# Editing a minibinder against a plasmid stabilization protein

The starting design is a 63-residue minibinder that rests two helices against a bacterial plasmid stabilization system protein.

Target: MHIQYHKQFEKRFAKLQPQLKKKVIATITHFAHDPFNPVLHNHALAGRLAGKRAISVMGDMRIIFEEYNNYVLVVMLDVGTHNQVY

Starting design: IPYPGILRLIGIALAAPEKSLDMAETFLPIVEGMLKDTTITPELRQAIKDMKAKIEKEIRKFQ

Modelled complex:
């Protein structure tokens, strides 16, 4: 697996409070070990986000991503609350 | 395991003006776990060691 970050993801991540930054890093670390760990709630998105997937960080905070070639490449597109990323 | 991708986010978090001790302390076991991996290249192992030293330096700033 290789992880790349979209500029929007990095921008929003850099502005998160420290408590949320540590949660996002922990979530991505778990994802790297097993992208289908049940705690992540990895699921396909629909509508305007069709072709993208989401995982849960905490509460209503999500990471939006795309994967290629069965998780060989993952691009982290955005991070934020439901209202920020949907 | 995509160590370079995880190290990138740790680097962004440590470069930010707003930091906390609690946040920085969560990074240390992550990079220490990476150093237990015997399959990584010497170049990647050194990058992980450099990040570990940077985390430890940031933690010392709170003491």
């Amino acid at each position: 697996m290789h992880i790349q970050y979209h500029k929007q993801f990095e921008k929003r991540f850099a502005k998160l409070q420290p408590q949320l930054k540590k949660k996002v890093i922990a979530t991505i670390t778990h994802f790297a070990h097993d992208p289908f760990n049940p705690v992540l709630h990895n699921h396909a998105l629909a509508g305007r986000l069709a072709g993208k997937r989401a995982i849960s960080v905490m509460g209503d905070m999500r990471i939006i991503f795309e994967e290629y070639n069965n998780y060989v490449l993952v691009v982290m597109l955005d991070v934020g609350t439901h209202n920020q990323v949907y | 395991i995509p160590y370079p991708g995880i190290l990138r986010l740790i680097g962004i978090a440590l470069a930010a003006p707003e930091k906390s001790l609690d946040m920085a302390e969560t990074f240390l076991p992550i990079v220490e776990g990476m150093l237990k991996d015997t399959t990584i290249t010497p170049e990647l192992r050194q990058a992980i060691k450099d990040m570990k030293a940077k985390i430890e330096k940031e933690i010392r700033k709170f003491q």

On the binder's first helix, L9 nestles among target Y5, F9, F13 and I25, while R8 forms a salt bridge with target E10. On its second, M23 lies against target P18, K21 and K22, and D22 pairs with that K22.

All structures and binding verdicts here come from computation, not measurement. Each round modifies the current lead, initially this design.

## Round 1: L9F and I12F

Are these changes worth keeping?

Result: No, predicted binding falls sharply. Binder L9 and I12 both cover target F13, and two phenylalanines may crowd that patch. The variant cannot be placed reliably, so this is only an inference.

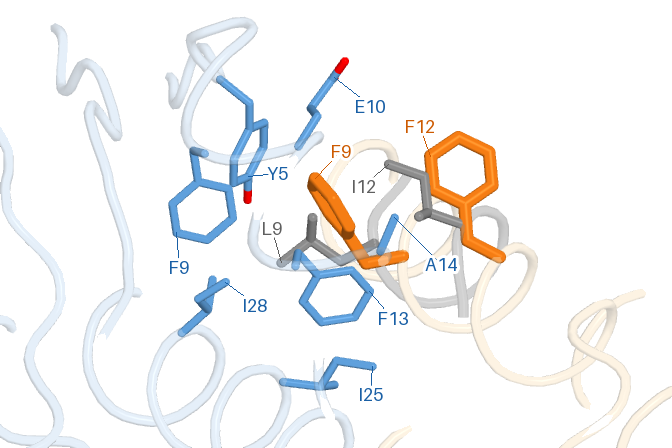
L9F and I12F near target Y5, F9 and F13, with old side chains gray, new ones orange and target residues blue. These views use one predicted model apiece and draw its polar contacts as dashes; the text follows the consensus of the predictions, so the two can differ.

## Round 2: P2V and E18G

Does this variant outperform the current lead?

Result: No, it is predicted to underperform. Valine keeps proline's contacts with target I3 and A32 but loses its packing against M1, while glycine only grazes target P18. A new backbone hydrogen bond to target M1 apparently cannot compensate.

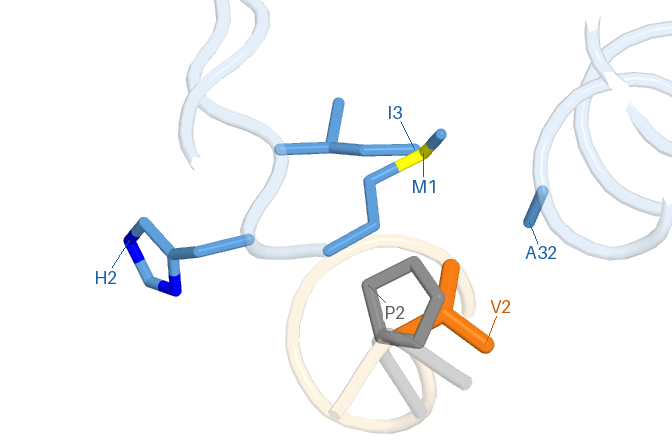
P2V beside target M1, I3 and A32.

## Round 3: E18D and K19M

Is this a stronger binder or a weaker one?

Result: Neither; predicted binding is comparable. Aspartate stays against target P18 and adds a salt bridge to K21, to no evident net benefit. Methionine finds no lasting partner.

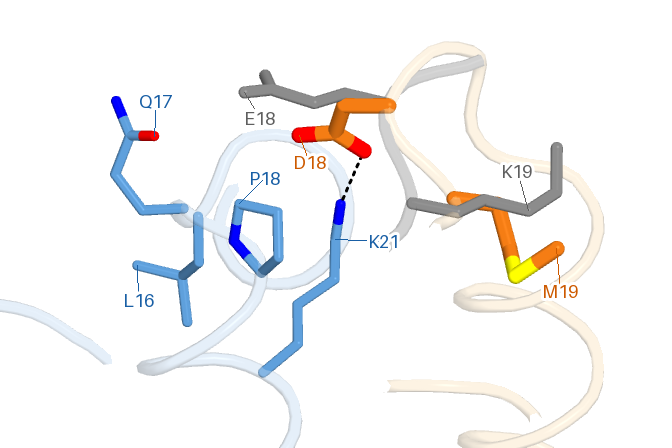
E18D and K19M near target P18 and K21.

## Round 4: I12V and A13Y

Would adopting this pair help?

Result: No, modelled binding declines steeply, with no dependable placement. Binder I12 and A13 both touch target F13; valine may cover too little, and tyrosine may need too much room.

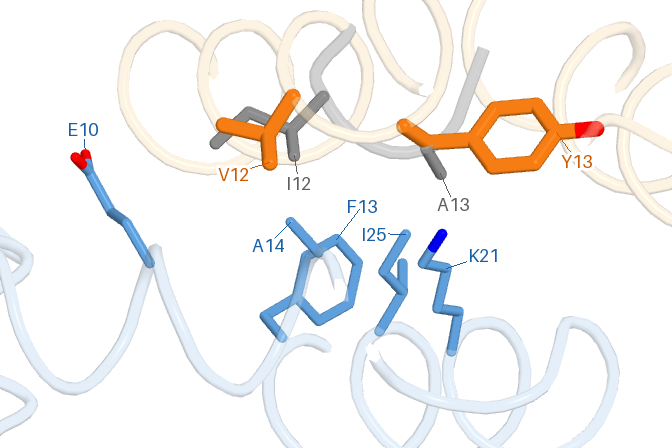
I12V and A13Y near target E10, F13 and A14.

## Round 5: K19S and F27Y

Is it fair to say this beats the current lead?

Result: No, it is predicted to bind less well. Tyrosine retains phenylalanine's contact with target I25 and reaches K22, but binder I10 leaves I25. Serine makes no stable contact. The tyrosine hydroxyl may suit this greasy spot poorly.

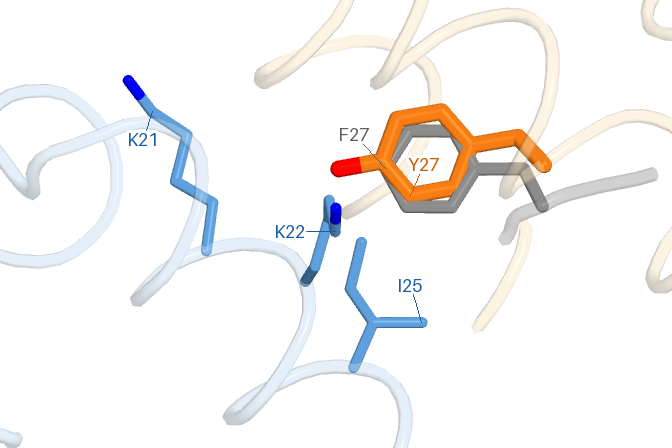
F27Y beside target K22 and I25.

## Round 6: R8K and I12M

Does binding strengthen or weaken?

Result: Neither, by prediction. Lysine preserves arginine's salt bridge to target E10 and packing against Y5. Flexible, nonpolar methionine still covers target E10 and F13, though not A14. Similar chemistry seems sufficient.

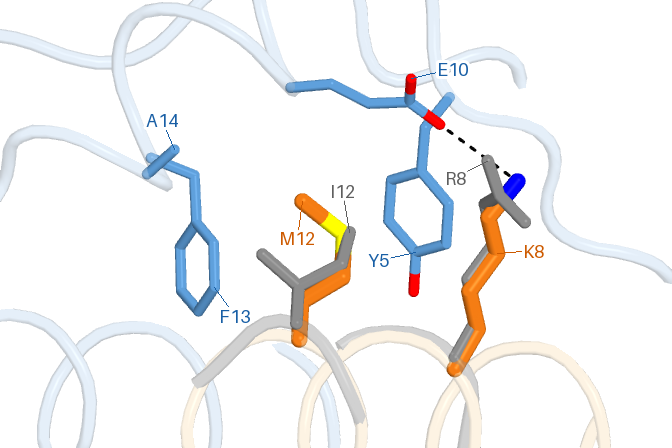
R8K and I12M near target Y5, E10 and F13.

## Round 7: A13Y and D22Q

Do these changes earn a place?

Result: No, computed binding is much poorer. Binder position 13 trades target F13 for K21, and binder L9 loses target F9, suggesting disturbed hydrophobic packing. Neutral glutamine also gives up the salt bridge to target K22.

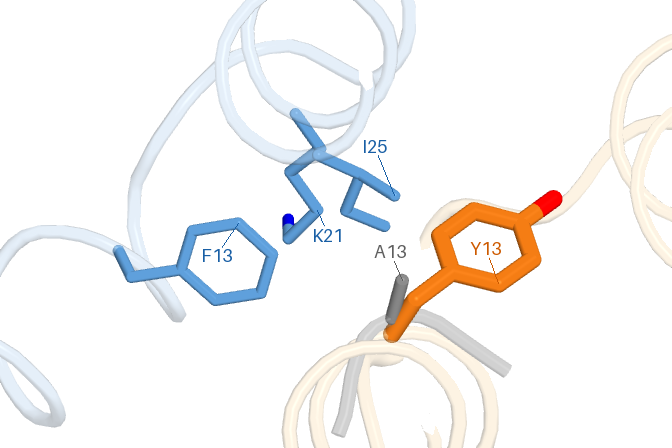
A13Y among target F13, K21 and I25.

## Round 8: R8H and A13S

Does this pair surpass the current lead?

Result: No, it falls far behind in predicted binding. Histidine replaces the salt bridge to target E10 with a hydrogen bond, and serine meets target K21 instead of F13. The binder shifts, and its G5 loses a backbone hydrogen bond to target Y5.

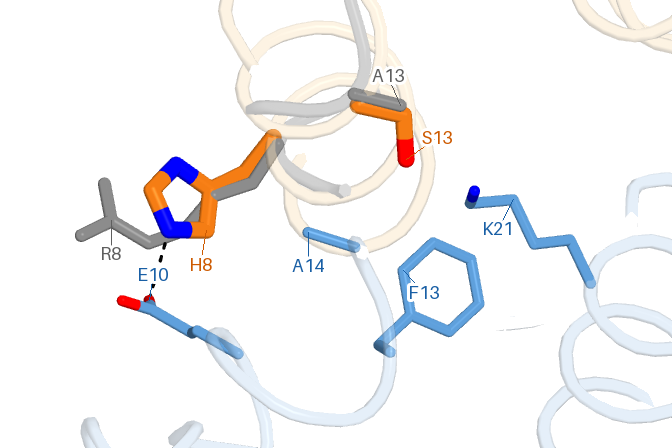
R8H and A13S near target E10, F13 and K21, with the old binder overlaid on the new pose.

## Round 9: P2V and L9Y

Which describes this variant, stronger or weaker?

Result: Much weaker in prediction, with no trustworthy binding arrangement. Tyrosine plausibly brings too much bulk and polarity to leucine's hydrophobic site, though P2V may also contribute.

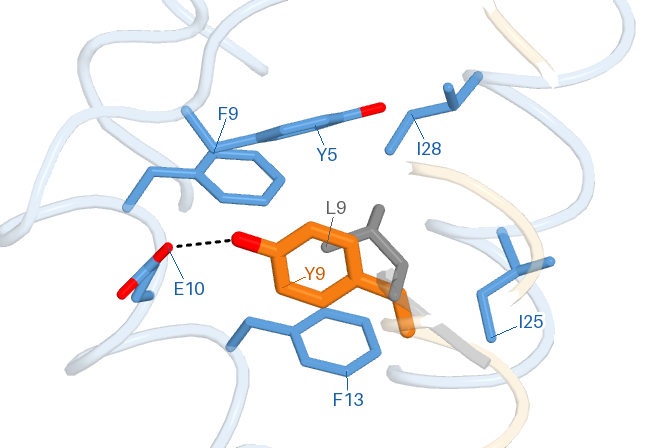
L9Y among target Y5, F9, F13 and I25.

## Round 10: I1S and A16Q

Would these changes be worth adopting?

Result: Yes, predicted binding improves, and both carry forward. Where isoleucine leaned on target H33, serine makes backbone hydrogen bonds with target M1 and H2. The longer glutamine settles against target A14, which alanine only brushed. Either change could explain the gain.

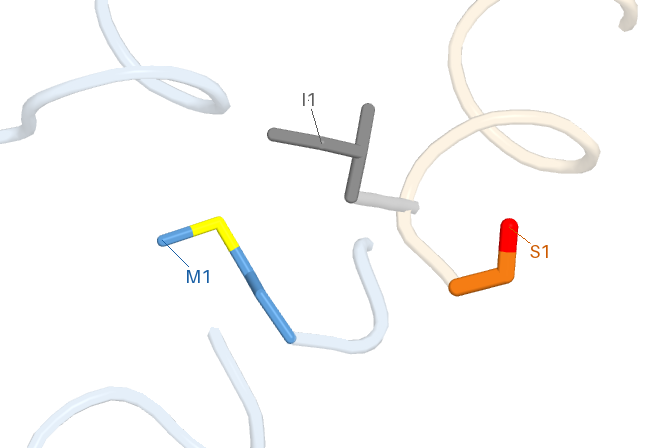
I1S beside target M1, with the old binder overlaid on the new pose.

## Round 11: S20T and A24L

Does this variant outdo the current lead?

Result: Yes, it is predicted to bind better and becomes the current lead. Threonine, a methyl group larger, rests against target P18, which serine only skimmed in the previous lead. Binder position 24 has no persistent target contact before or after, so contacts cannot explain any contribution from leucine.

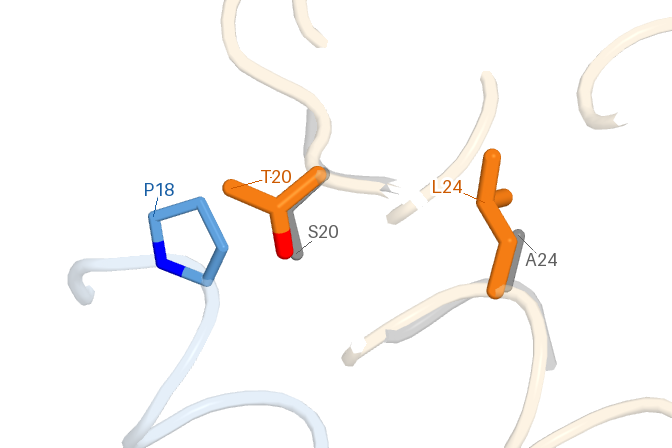
S20T and A24L with target P18.

## Round 12: E18R and F27Y

Is binding tighter or looser?

Result: Looser, by prediction. Arginine largely loses glutamate's contact with target P18, perhaps because its charge sits poorly near the target's lysines. Tyrosine stays on target I25, but binder M23 loses target K21 and K22.

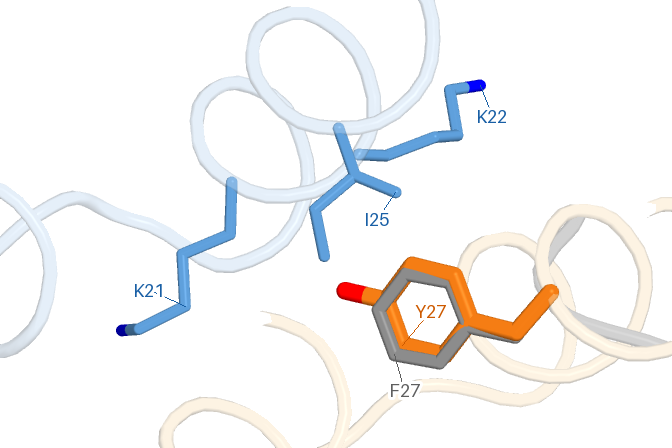
F27Y near target K21, K22 and I25.

## Round 13: G5F and R8N

Should this pair stay?

Result: No, modelled binding declines. Phenylalanine spreads over target residues including I3, F9 and I28, but glycine's backbone hydrogen bond to target Y5 disappears. Asparagine hydrogen-bonds to Y5 while forfeiting the salt bridge to target E10. The losses seem to outweigh the added packing.

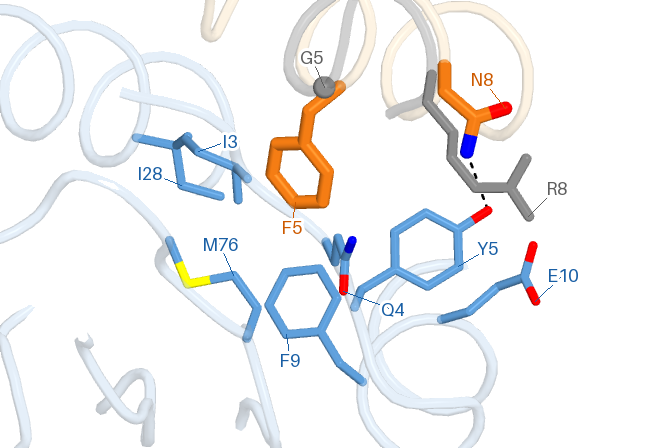
G5F and R8N near target I3, Y5, F9 and E10.

## Round 14: G5N and I6S

Does this improve on the current lead?

Result: No, predicted binding is far worse. Asparagine adds a hydrogen bond to the backbone of target I3, and serine swaps isoleucine's packing against target T29 for a hydrogen bond. The binder shifts, however, and its S1 loses its bonds to target M1 and H2.

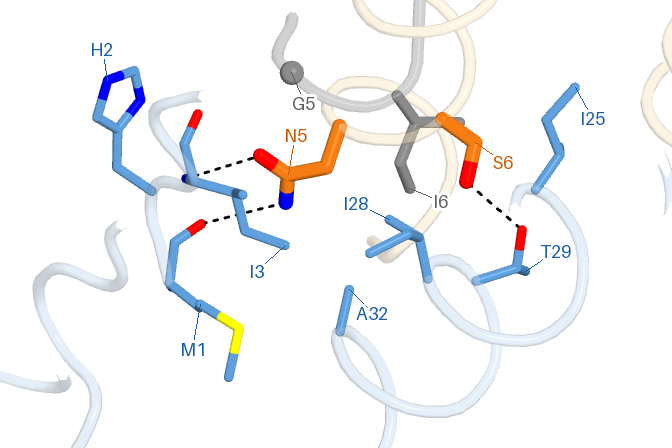
G5N and I6S near target I3 and T29.

## Round 15: L9D and D22Q

Is the variant a stronger or weaker binder?

Result: Far weaker in prediction, and its position is uncertain. Aspartate would put a charge into leucine's hydrophobic site, which is generally costly, while glutamine removes the charge that pairs with target K22.

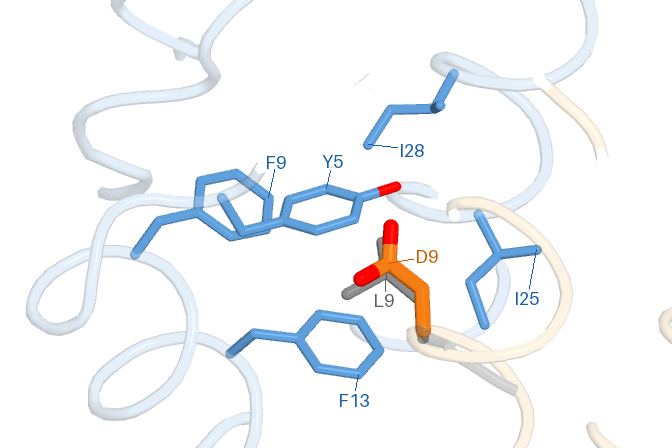
L9D near target Y5, F9, F13 and I25, with the variant overlaid on the earlier pose.

## Round 16: S1T and I6A

Is this pair worth retaining?

Result: No, computed binding drops sharply. Threonine keeps the backbone bond to target M1 but loses the one to H2. Alanine, probably too short, gives up target T29, and binder P2 leaves target I3.

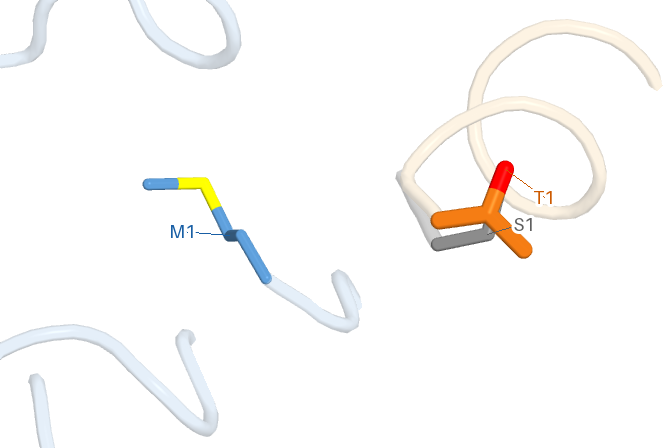
S1T beside target M1.

## The final design: I1S, A16Q, S20T and A24L

The best design comes from round 11. It has a confidently modelled interface and is predicted to bind far better than the start.

Final sequence: SPYPGILRLIGIALAQPEKTLDMLETFLPIVEGMLKDTTITPELRQAIKDMKAKIEKEIRKFQ

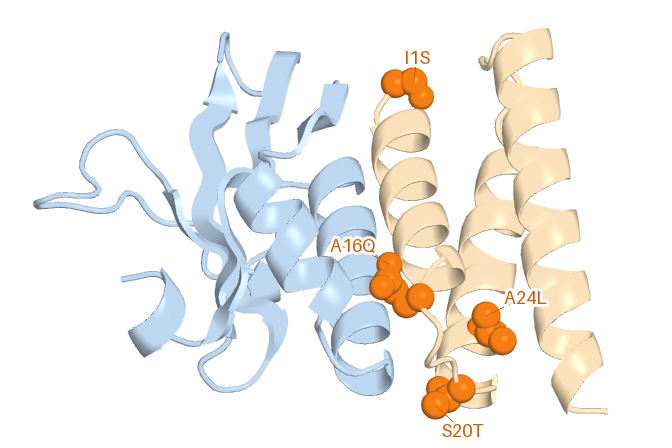
The final complex, with the target pale blue, the binder pale orange and changed side chains as orange spheres.

## What this target wants

The predictions favor a closely fitted nonpolar first helix: binder L9 among target Y5, F9, F13 and I25, isoleucine or methionine at 12, a small alanine at 13 against target F13, and I6 against target T29. On the second helix, they favor binder M23 along target P18, K21 and K22, and F27 on target I25.

Around that core, they favor arginine or lysine at binder position 8 for target E10, aspartate at 22 for target K22, and backbone hydrogen bonds from binder S1 and G5. Binder P2, Q16 and T20 pack the edges.

The changes to avoid appear to be aromatic or charged residues at binder position 9, anything larger than alanine at 13, shrinking 6, replacing G5 or P2, tyrosine at 27, and breaking either salt bridge. Because every change comes paired with another, each single-position preference remains an inference.